# Side-chain swaps in a nanobody against an Ahniella HPt domain-containing protein

Target, an HPt domain-containing protein from Ahniella (possibly a single domain of it): MPCMNKPDFQAAIAALTAKFAASLPEKRQALESAFSLWIAERDQNALKDVIGVAHKLAGSGGSYGFDALGQAARDLETQVRSWPDLNPPDAAAALETERLFAVLLRQFPPA

Starting nanobody, numbered sequentially along the chain rather than by an antibody scheme: QVQLQESGGGLVQPGGSLRLSCAASGTNLKFRAMGWYRQAPGKERELVASIGILGGTDYAESVEGRFTISRDNVKNTLYLQMNSLKPEDTAMYYCRDRNTLSWGQGTQVTVSS

This is the structural model for those sequences.
Amino acid sequence: MPCMNKPDFQAAIAALTAKFAASLPEKRQALESAFSLWIAERDQNALKDVIGVAHKLAGSGGSYGFDALGQAARDLETQVRSWPDLNPPDAAAALETERLFAVLLRQFPPA
Amino acid sequence: QVQLQESGGGLVQPGGSLRLSCAASGTNLKFRAMGWYRQAPGKERELVASIGILGGTDYAESVEGRFTISRDNVKNTLYLQMNSLKPEDTAMYYCRDRNTLSWGQGTQVTVSS
Repeated sequence: MPCMNKPDFQAAIAALTAKFAASLPEKRQALESAFSLWIAERDQNALKDVIGVAHKLAGSGGSYGFDALGQAARDLETQVRSWPDLNPPDAAAALETERLFAVLLRQFPPA
Repeated sequence: QVQLQESGGGLVQPGGSLRLSCAASGTNLKFRAMGWYRQAPGKERELVASIGILGGTDYAESVEGRFTISRDNVKNTLYLQMNSLKPEDTAMYYCRDRNTLSWGQGTQVTVSS
């Protein structure tokens, strides 16, 4: 493959960034739905959905100029993964997770 | 407006199989936690199978190993494959977005011995 010149490289990065940004409304909806289900039912697959989407945001956010989003997602993921068997050890842990989730939602672009 | 349309129910002998379908419009099932519920006469509705946003599945003990929930994101359709059907599986079956309070009309499954 020929070496990309600087304008071609910039265009490729912009396209990937736009695709990531375009995916954010669906990821926000997924997070909200899954977190609400976990709150209501403590459904383990719902919590796995939350940390799975957070993991993707944490892995990609910094690459595409969404550092605050990526960091908030990592903070939430790290908190939940610290729990034995994905169960909050006490009410304070569950409340901290709710706070971290609210912080994460605030980092999404406005609708 | 979200619409879910169940189909595929019917009368089947014990040991038989049915595949239920749930066609969705107005929502994208890819990003929804979905479930199949059933209600037998005189019983409360129960969740029999669920599928999470990332594809994780869960089943009621009474159907595990016999029922399989799946989702086709291209067709925006949820499925329930029901094998080794028993008379106690007779019920009205409903698909549902697990975050809503709304129920469709359902599809009747009758297992007659």

All structures and outcomes below come from a structural model and are plausible predictions, not measurements.

## Mutant 1

A33G and R98G remove two binder side chains. A33 in CDR1 grazes target L37, while R98 in CDR3 lies against L37 and forms salt bridges with target E41 and D43. The pair is predicted to be severely damaging, and no reliable binding mode emerges. Losing the salt bridges is a plausible cause, though the swaps are not separated here.

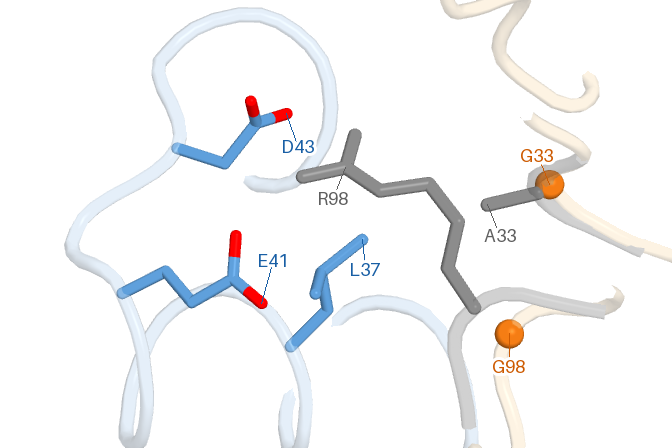
R98G and A33G overlaid on the earlier pose near target L37, E41 and D43, with old side chains gray, new ones orange and target residues blue. Each close-up shows one of several predicted models, with close polar atoms joined by dashes; the description keeps to bonds found in a majority of the models.

## Mutant 2

Binder I53 in CDR2 rests against target A30 and D49, and its backbone hydrogen-bonds to D49. I53Q scores far below the incumbent, still the starting design. The model cannot place it with confidence, perhaps because a polar amide suits this partly nonpolar contact poorly.

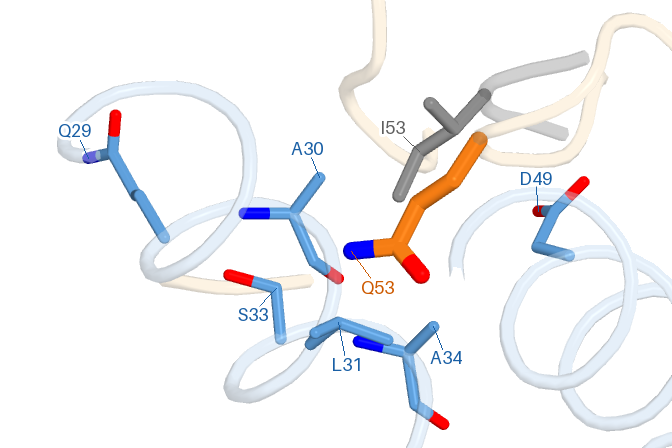
I53Q overlaid on the earlier pose near target A30, S33, A34 and D49.

## Mutant 3

R32H changes a CDR1 residue that only brushes target Q29 and S33. The modelled interface improves, and this mutant becomes the incumbent.

H32 merely grazes S33, but the pose shifts. Binder K30 gains a salt bridge to target E26, and binder F31 gains contact with Q29 and a backbone hydrogen bond to S33. CDR2 gives up some contacts with target D49 and G52. The benefit probably comes from reseating CDR1.

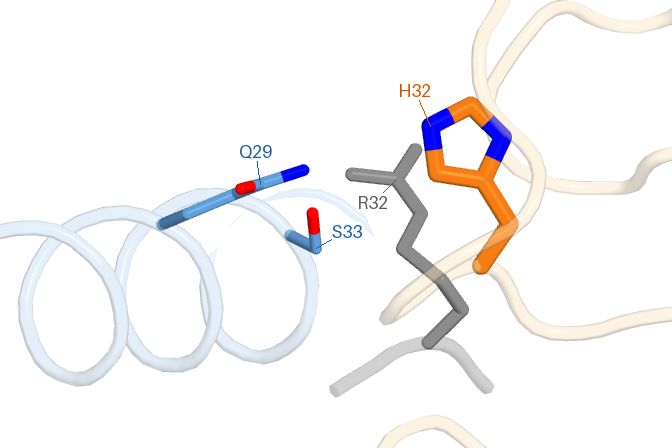
R32H beside target Q29 and S33.

## Mutant 4

R98L replaces the binder arginine that touches target L37 and pairs with E41 and D43. It underperforms badly in silico, yielding no dependable complex. Leucine could still offer nonpolar contact to L37, so the missing charge and reach are the likely problem.

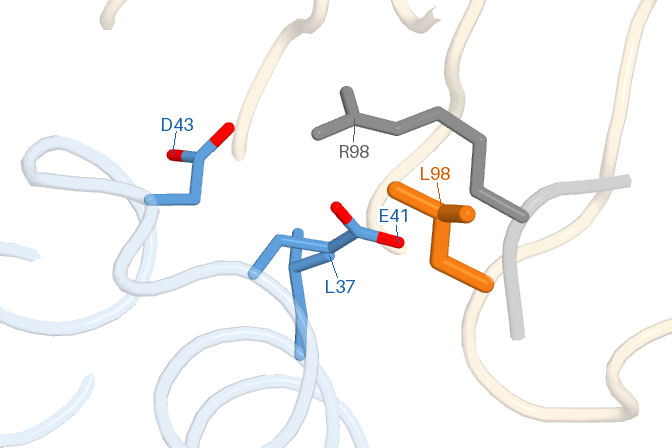
R98L beside target L37, E41 and D43.

## Mutant 5

In CDR3, binder N99 hydrogen-bonds to the backbone of target S33. N99M is far inferior by the score, and its placement is uncertain. Methionine is longer and cannot donate a side-chain hydrogen bond, and either difference may matter.

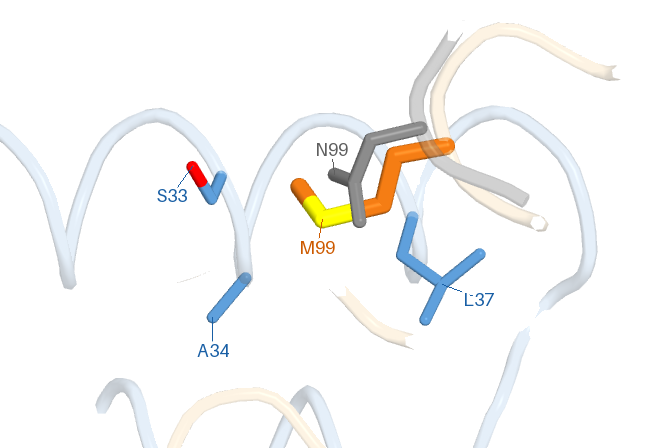
N99M overlaid on the earlier pose near target S33, A34 and L37.

## Mutant 6

H32V and I53V introduce two valines. Binder H32 grazes target S33, and I53 now lies against target A30, S33 and A34. The mutant scores below the incumbent.

V32 brushes Q29 and S33, while binder V53 contacts A30 and D49, with a backbone hydrogen bond to D49. Binder L54 and N99 gain contacts, but F31 loses its hydrogen bond to S33. This partial return to the starting arrangement may explain the decline, though neither swap can be singled out.

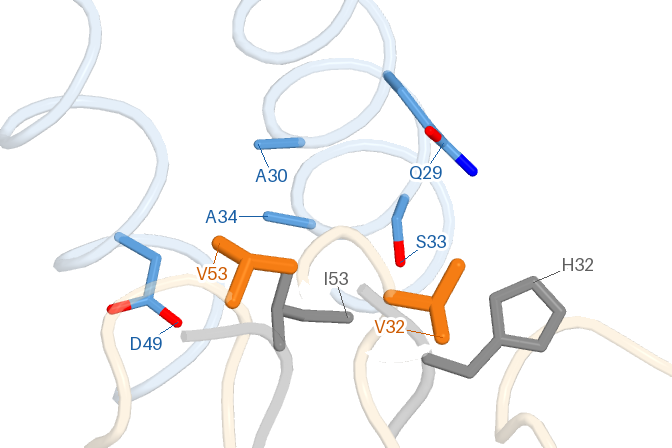
I53V and H32V near target Q29, A30, S33, A34 and D49.

## Mutant 7

F31T accompanies N99Y. Binder F31 covers target E26, Q29 and A30 and makes a backbone hydrogen bond to S33, whose own backbone bonds to binder N99. The modelled interface deteriorates sharply, leaving no trustworthy pose. A smaller surface at 31, a bulky ring at 99, or both could be responsible.

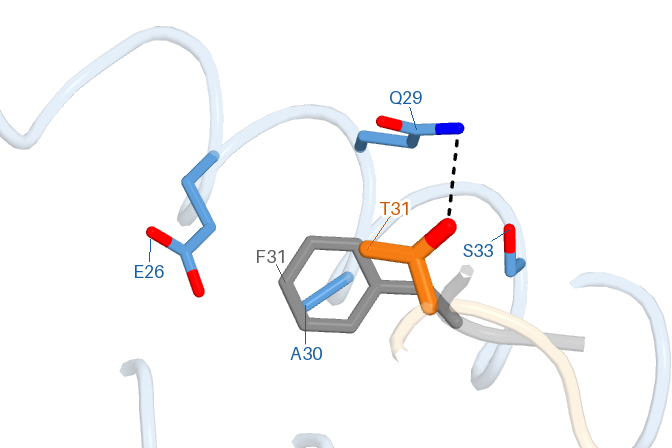
F31T beside target E26, Q29, A30 and S33.

## Mutant 8

R98L and N99G alter adjacent CDR3 residues, which engage target L37, E41 and D43 and the S33 backbone, respectively. The result is far inferior by the score, with no settled binding mode. R98L alone does the same, so little is learned about glycine at 99.

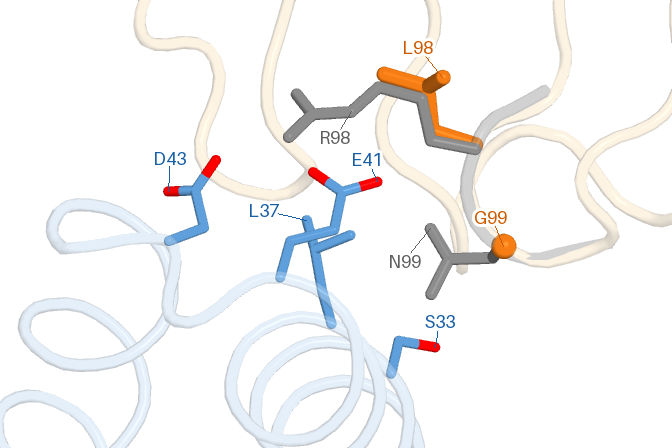
R98L and N99G overlaid on the earlier pose near target S33, L37, E41 and D43.

## Mutant 9

L54I changes a CDR2 residue touching target D49, and R98L replaces the partner of target L37, E41 and D43. The combination is predicted to be highly damaging and cannot be placed reliably. R98L is again a sufficient explanation, masking any effect of L54I.

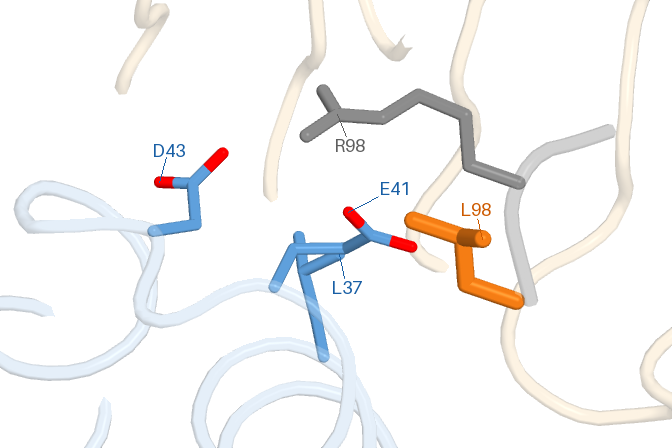
R98L near target L37, E41 and D43.

## Mutant 10

A33I enlarges the binder alanine that skims target L37, while L54V shortens the leucine against target D49. This mutant scores far below the incumbent and lacks a credible pose. Crowding at 33 or lost reach at 54 could each account for it.

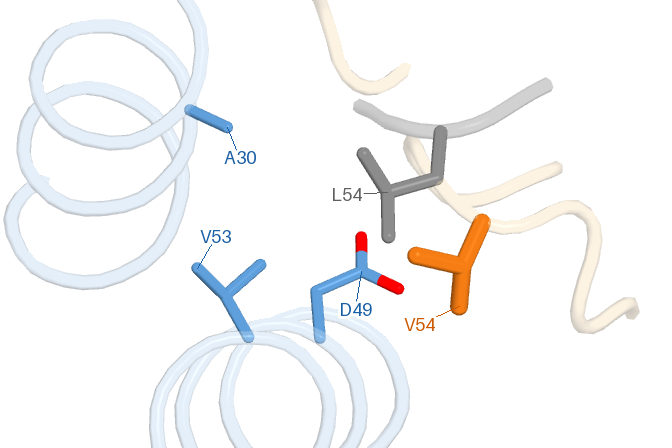
L54V beside target A30, D49 and V53.

## Mutant 11

G52R in CDR2 and L101R in CDR3 put arginines at binder positions with no persistent target contact. The pair outperforms the incumbent in silico, and both swaps are carried forward.

R52 lies against target N45, R101 grazes target A40, and binder I53 trades target A30 for L37. Added positive charge may suit this acidic face, but neither arginine shows a salt bridge here, and their contributions are unresolved.

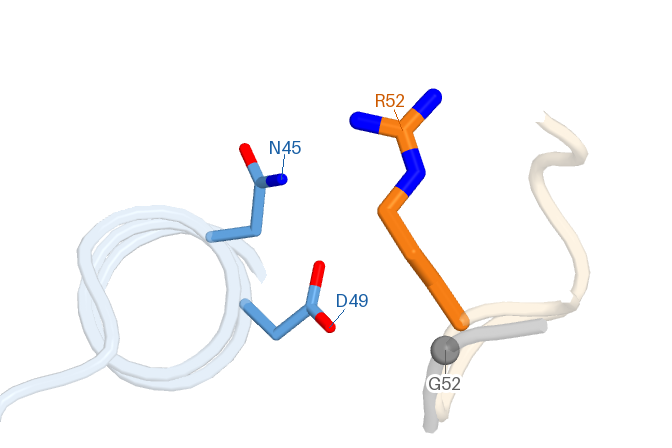
G52R beside target N45 and D49.

## Mutant 12

I53L moves a branch point in the binder side chain now touching target S33, A34 and L37. It is inferior by the score. L53 keeps A34 and reaches D49 but leaves S33 and L37. Since the isomers are similarly hydrophobic, shape probably makes the difference.

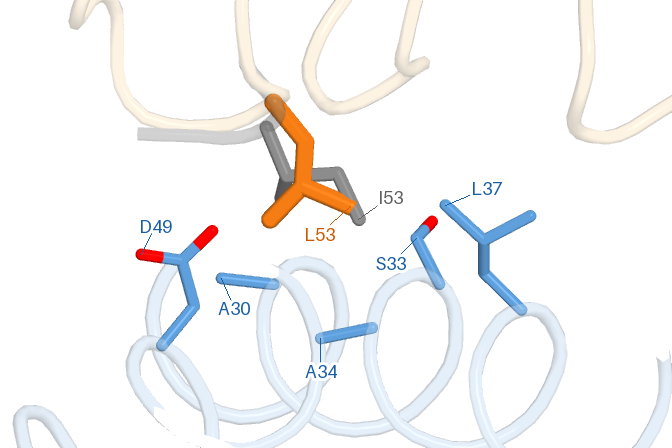
I53L beside target A30, S33, A34, L37 and D49.

## Mutant 13

I53L is paired with N99Q. Binder I53 contacts target S33, A34 and L37, and N99 bonds to the S33 backbone. The modelled interface deteriorates greatly.

L53 touches S33, A34 and A46, and Q99 retains the hydrogen bond. The drop exceeds that for I53L alone, suggesting that the longer amide carries a cost, although the contacts do not show why.

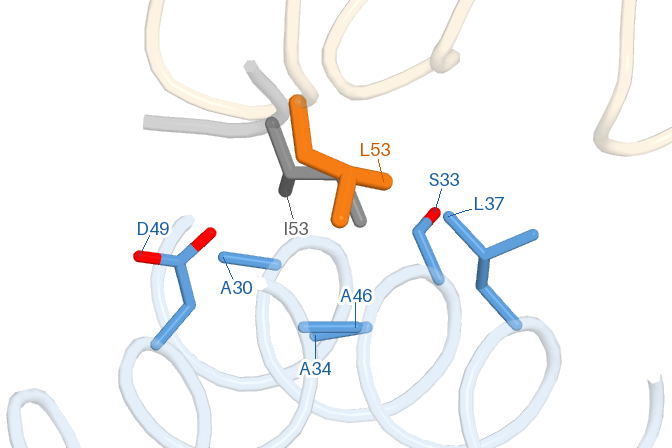
I53L near target S33, A34, A46 and D49.

## Mutant 14

I53V and L54F reshape the CDR2 residues that touch target S33, A34 and L37 (I53) and D49 (L54). The pair is predicted to be advantageous and joins the incumbent.

Binder V53 contacts only target A30, whereas F54 spreads across target A30, L31, A34, D49 and V53. Binder R52 also gains a salt bridge to D49. The ring appears to fill a largely hydrophobic patch, with valine perhaps making room, but neither swap is tested alone.

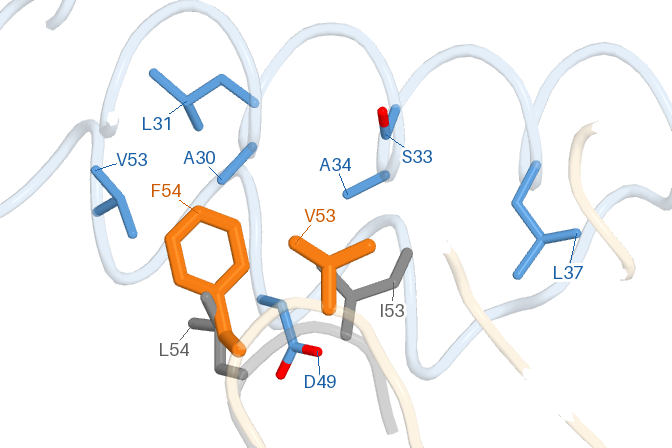
L54F and I53V among target A30, L31, A34, D49 and V53.

## Mutant 15

D58S removes a CDR2 charge that only skims target N45. It is predicted to be tolerated, scoring about level with the incumbent, and is not retained. S58 makes the same glancing contact, consistent with a peripheral position.

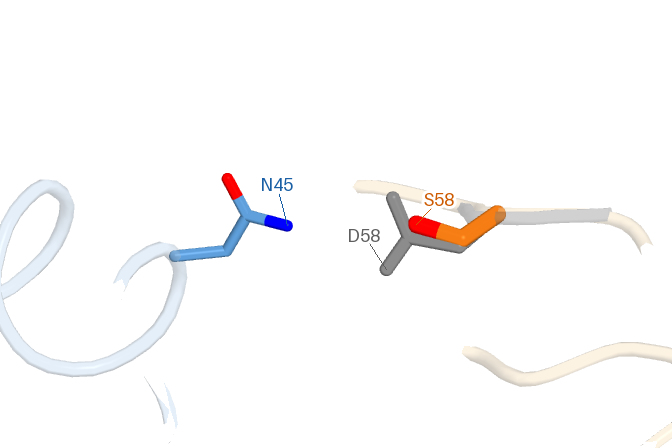
D58S beside target N45.

## Mutant 16

F31T is combined with R98K. Binder F31 covers target E26, Q29 and A30 and bonds to S33, while R98 engages L37, E41 and D43. The mutant underperforms in silico.

T31 loses E26 but keeps the rest. K98 only brushes L37 and makes neither salt bridge. New contacts from binder K30 and V53 do not compensate. Positive charge alone seems unable to reproduce arginine's interactions, though F31T may share the blame.

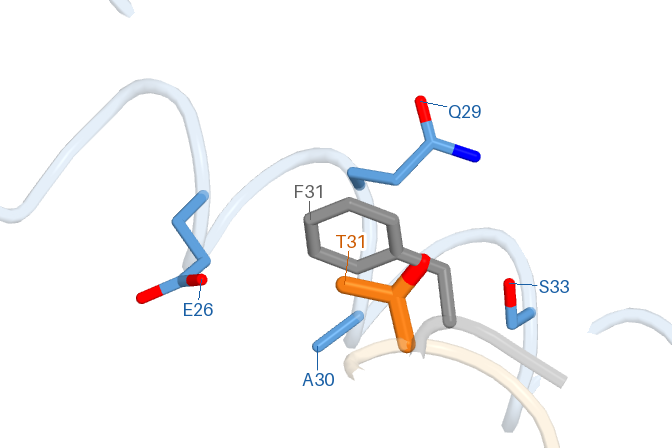
F31T near target E26, Q29, A30 and S33.

## Mutant 17

F31K replaces the binder ring over target E26, Q29 and A30, and R52W replaces the arginine that touches N45 and pairs with D49. The mutant scores far below the incumbent, with no convincing placement. Lost aromatic contact, a lost salt bridge and tryptophan's bulk are all possible causes.

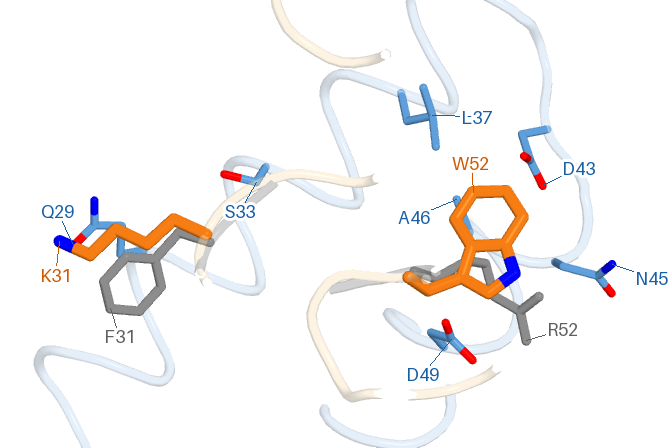
R52W and F31K overlaid on the earlier pose near target Q29, S33, N45 and D49.

## Mutant 18

R52Y changes only the binder arginine that meets target N45 and D49. The modelled interface deteriorates.

Y52 contacts target L37, D43, N45 and A46 and hydrogen-bonds to D43. However, the D49 salt bridge disappears, and binder F54 loses target A34. Those losses apparently outweigh the ring's broader contact.

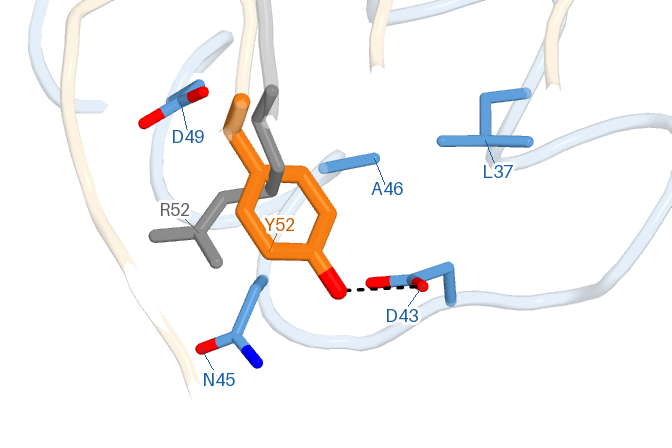
R52Y beside target L37, D43, N45, A46 and D49.

## What the predictions favor

The best design is mutant 14, which carries R32H, G52R, I53V, L54F and L101R. It scores far above the starting nanobody, and its interface is modelled with confidence.

Final sequence: QVQLQESGGGLVQPGGSLRLSCAASGTNLKFHAMGWYRQAPGKERELVASIRVFGGTDYAESVEGRFTISRDNVKNTLYLQMNSLKPEDTAMYYCRDRNTRSWGQGTQVTVSS

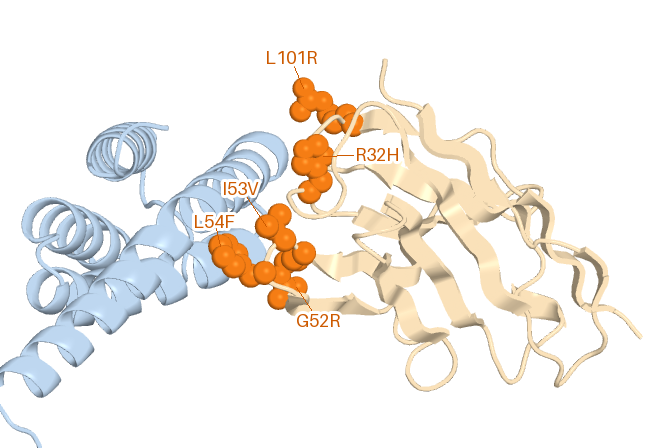
The final complex, with the target pale blue, the binder pale orange and side chains that differ from the start as orange spheres.

The predictions favor a binder that covers the target's helical face with nonpolar side chains and meets its acidic residues with positive ones. Arginine at binder position 98 spans target L37, E41 and D43, arginine at 52 pairs with D49, and lysine at 30 pairs with E26.

Phenylalanine at binder position 54, next to valine at 53, covers the patch around target A30, L31, A34 and V53. Phenylalanine at 31 lies across target E26, Q29 and A30. Near target S33, the model prefers the short amide of asparagine at 99, and histidine over arginine at 32. Alanine at 33 fits against target L37, although it and F31 are changed only alongside other residues.

The clearest swaps to avoid are leucine at 98, methionine at 99, glutamine or leucine at 53, and tyrosine at 52, each unfavorable on its own in the design where it is tried. Broader contact does not necessarily make up for a lost charge pair.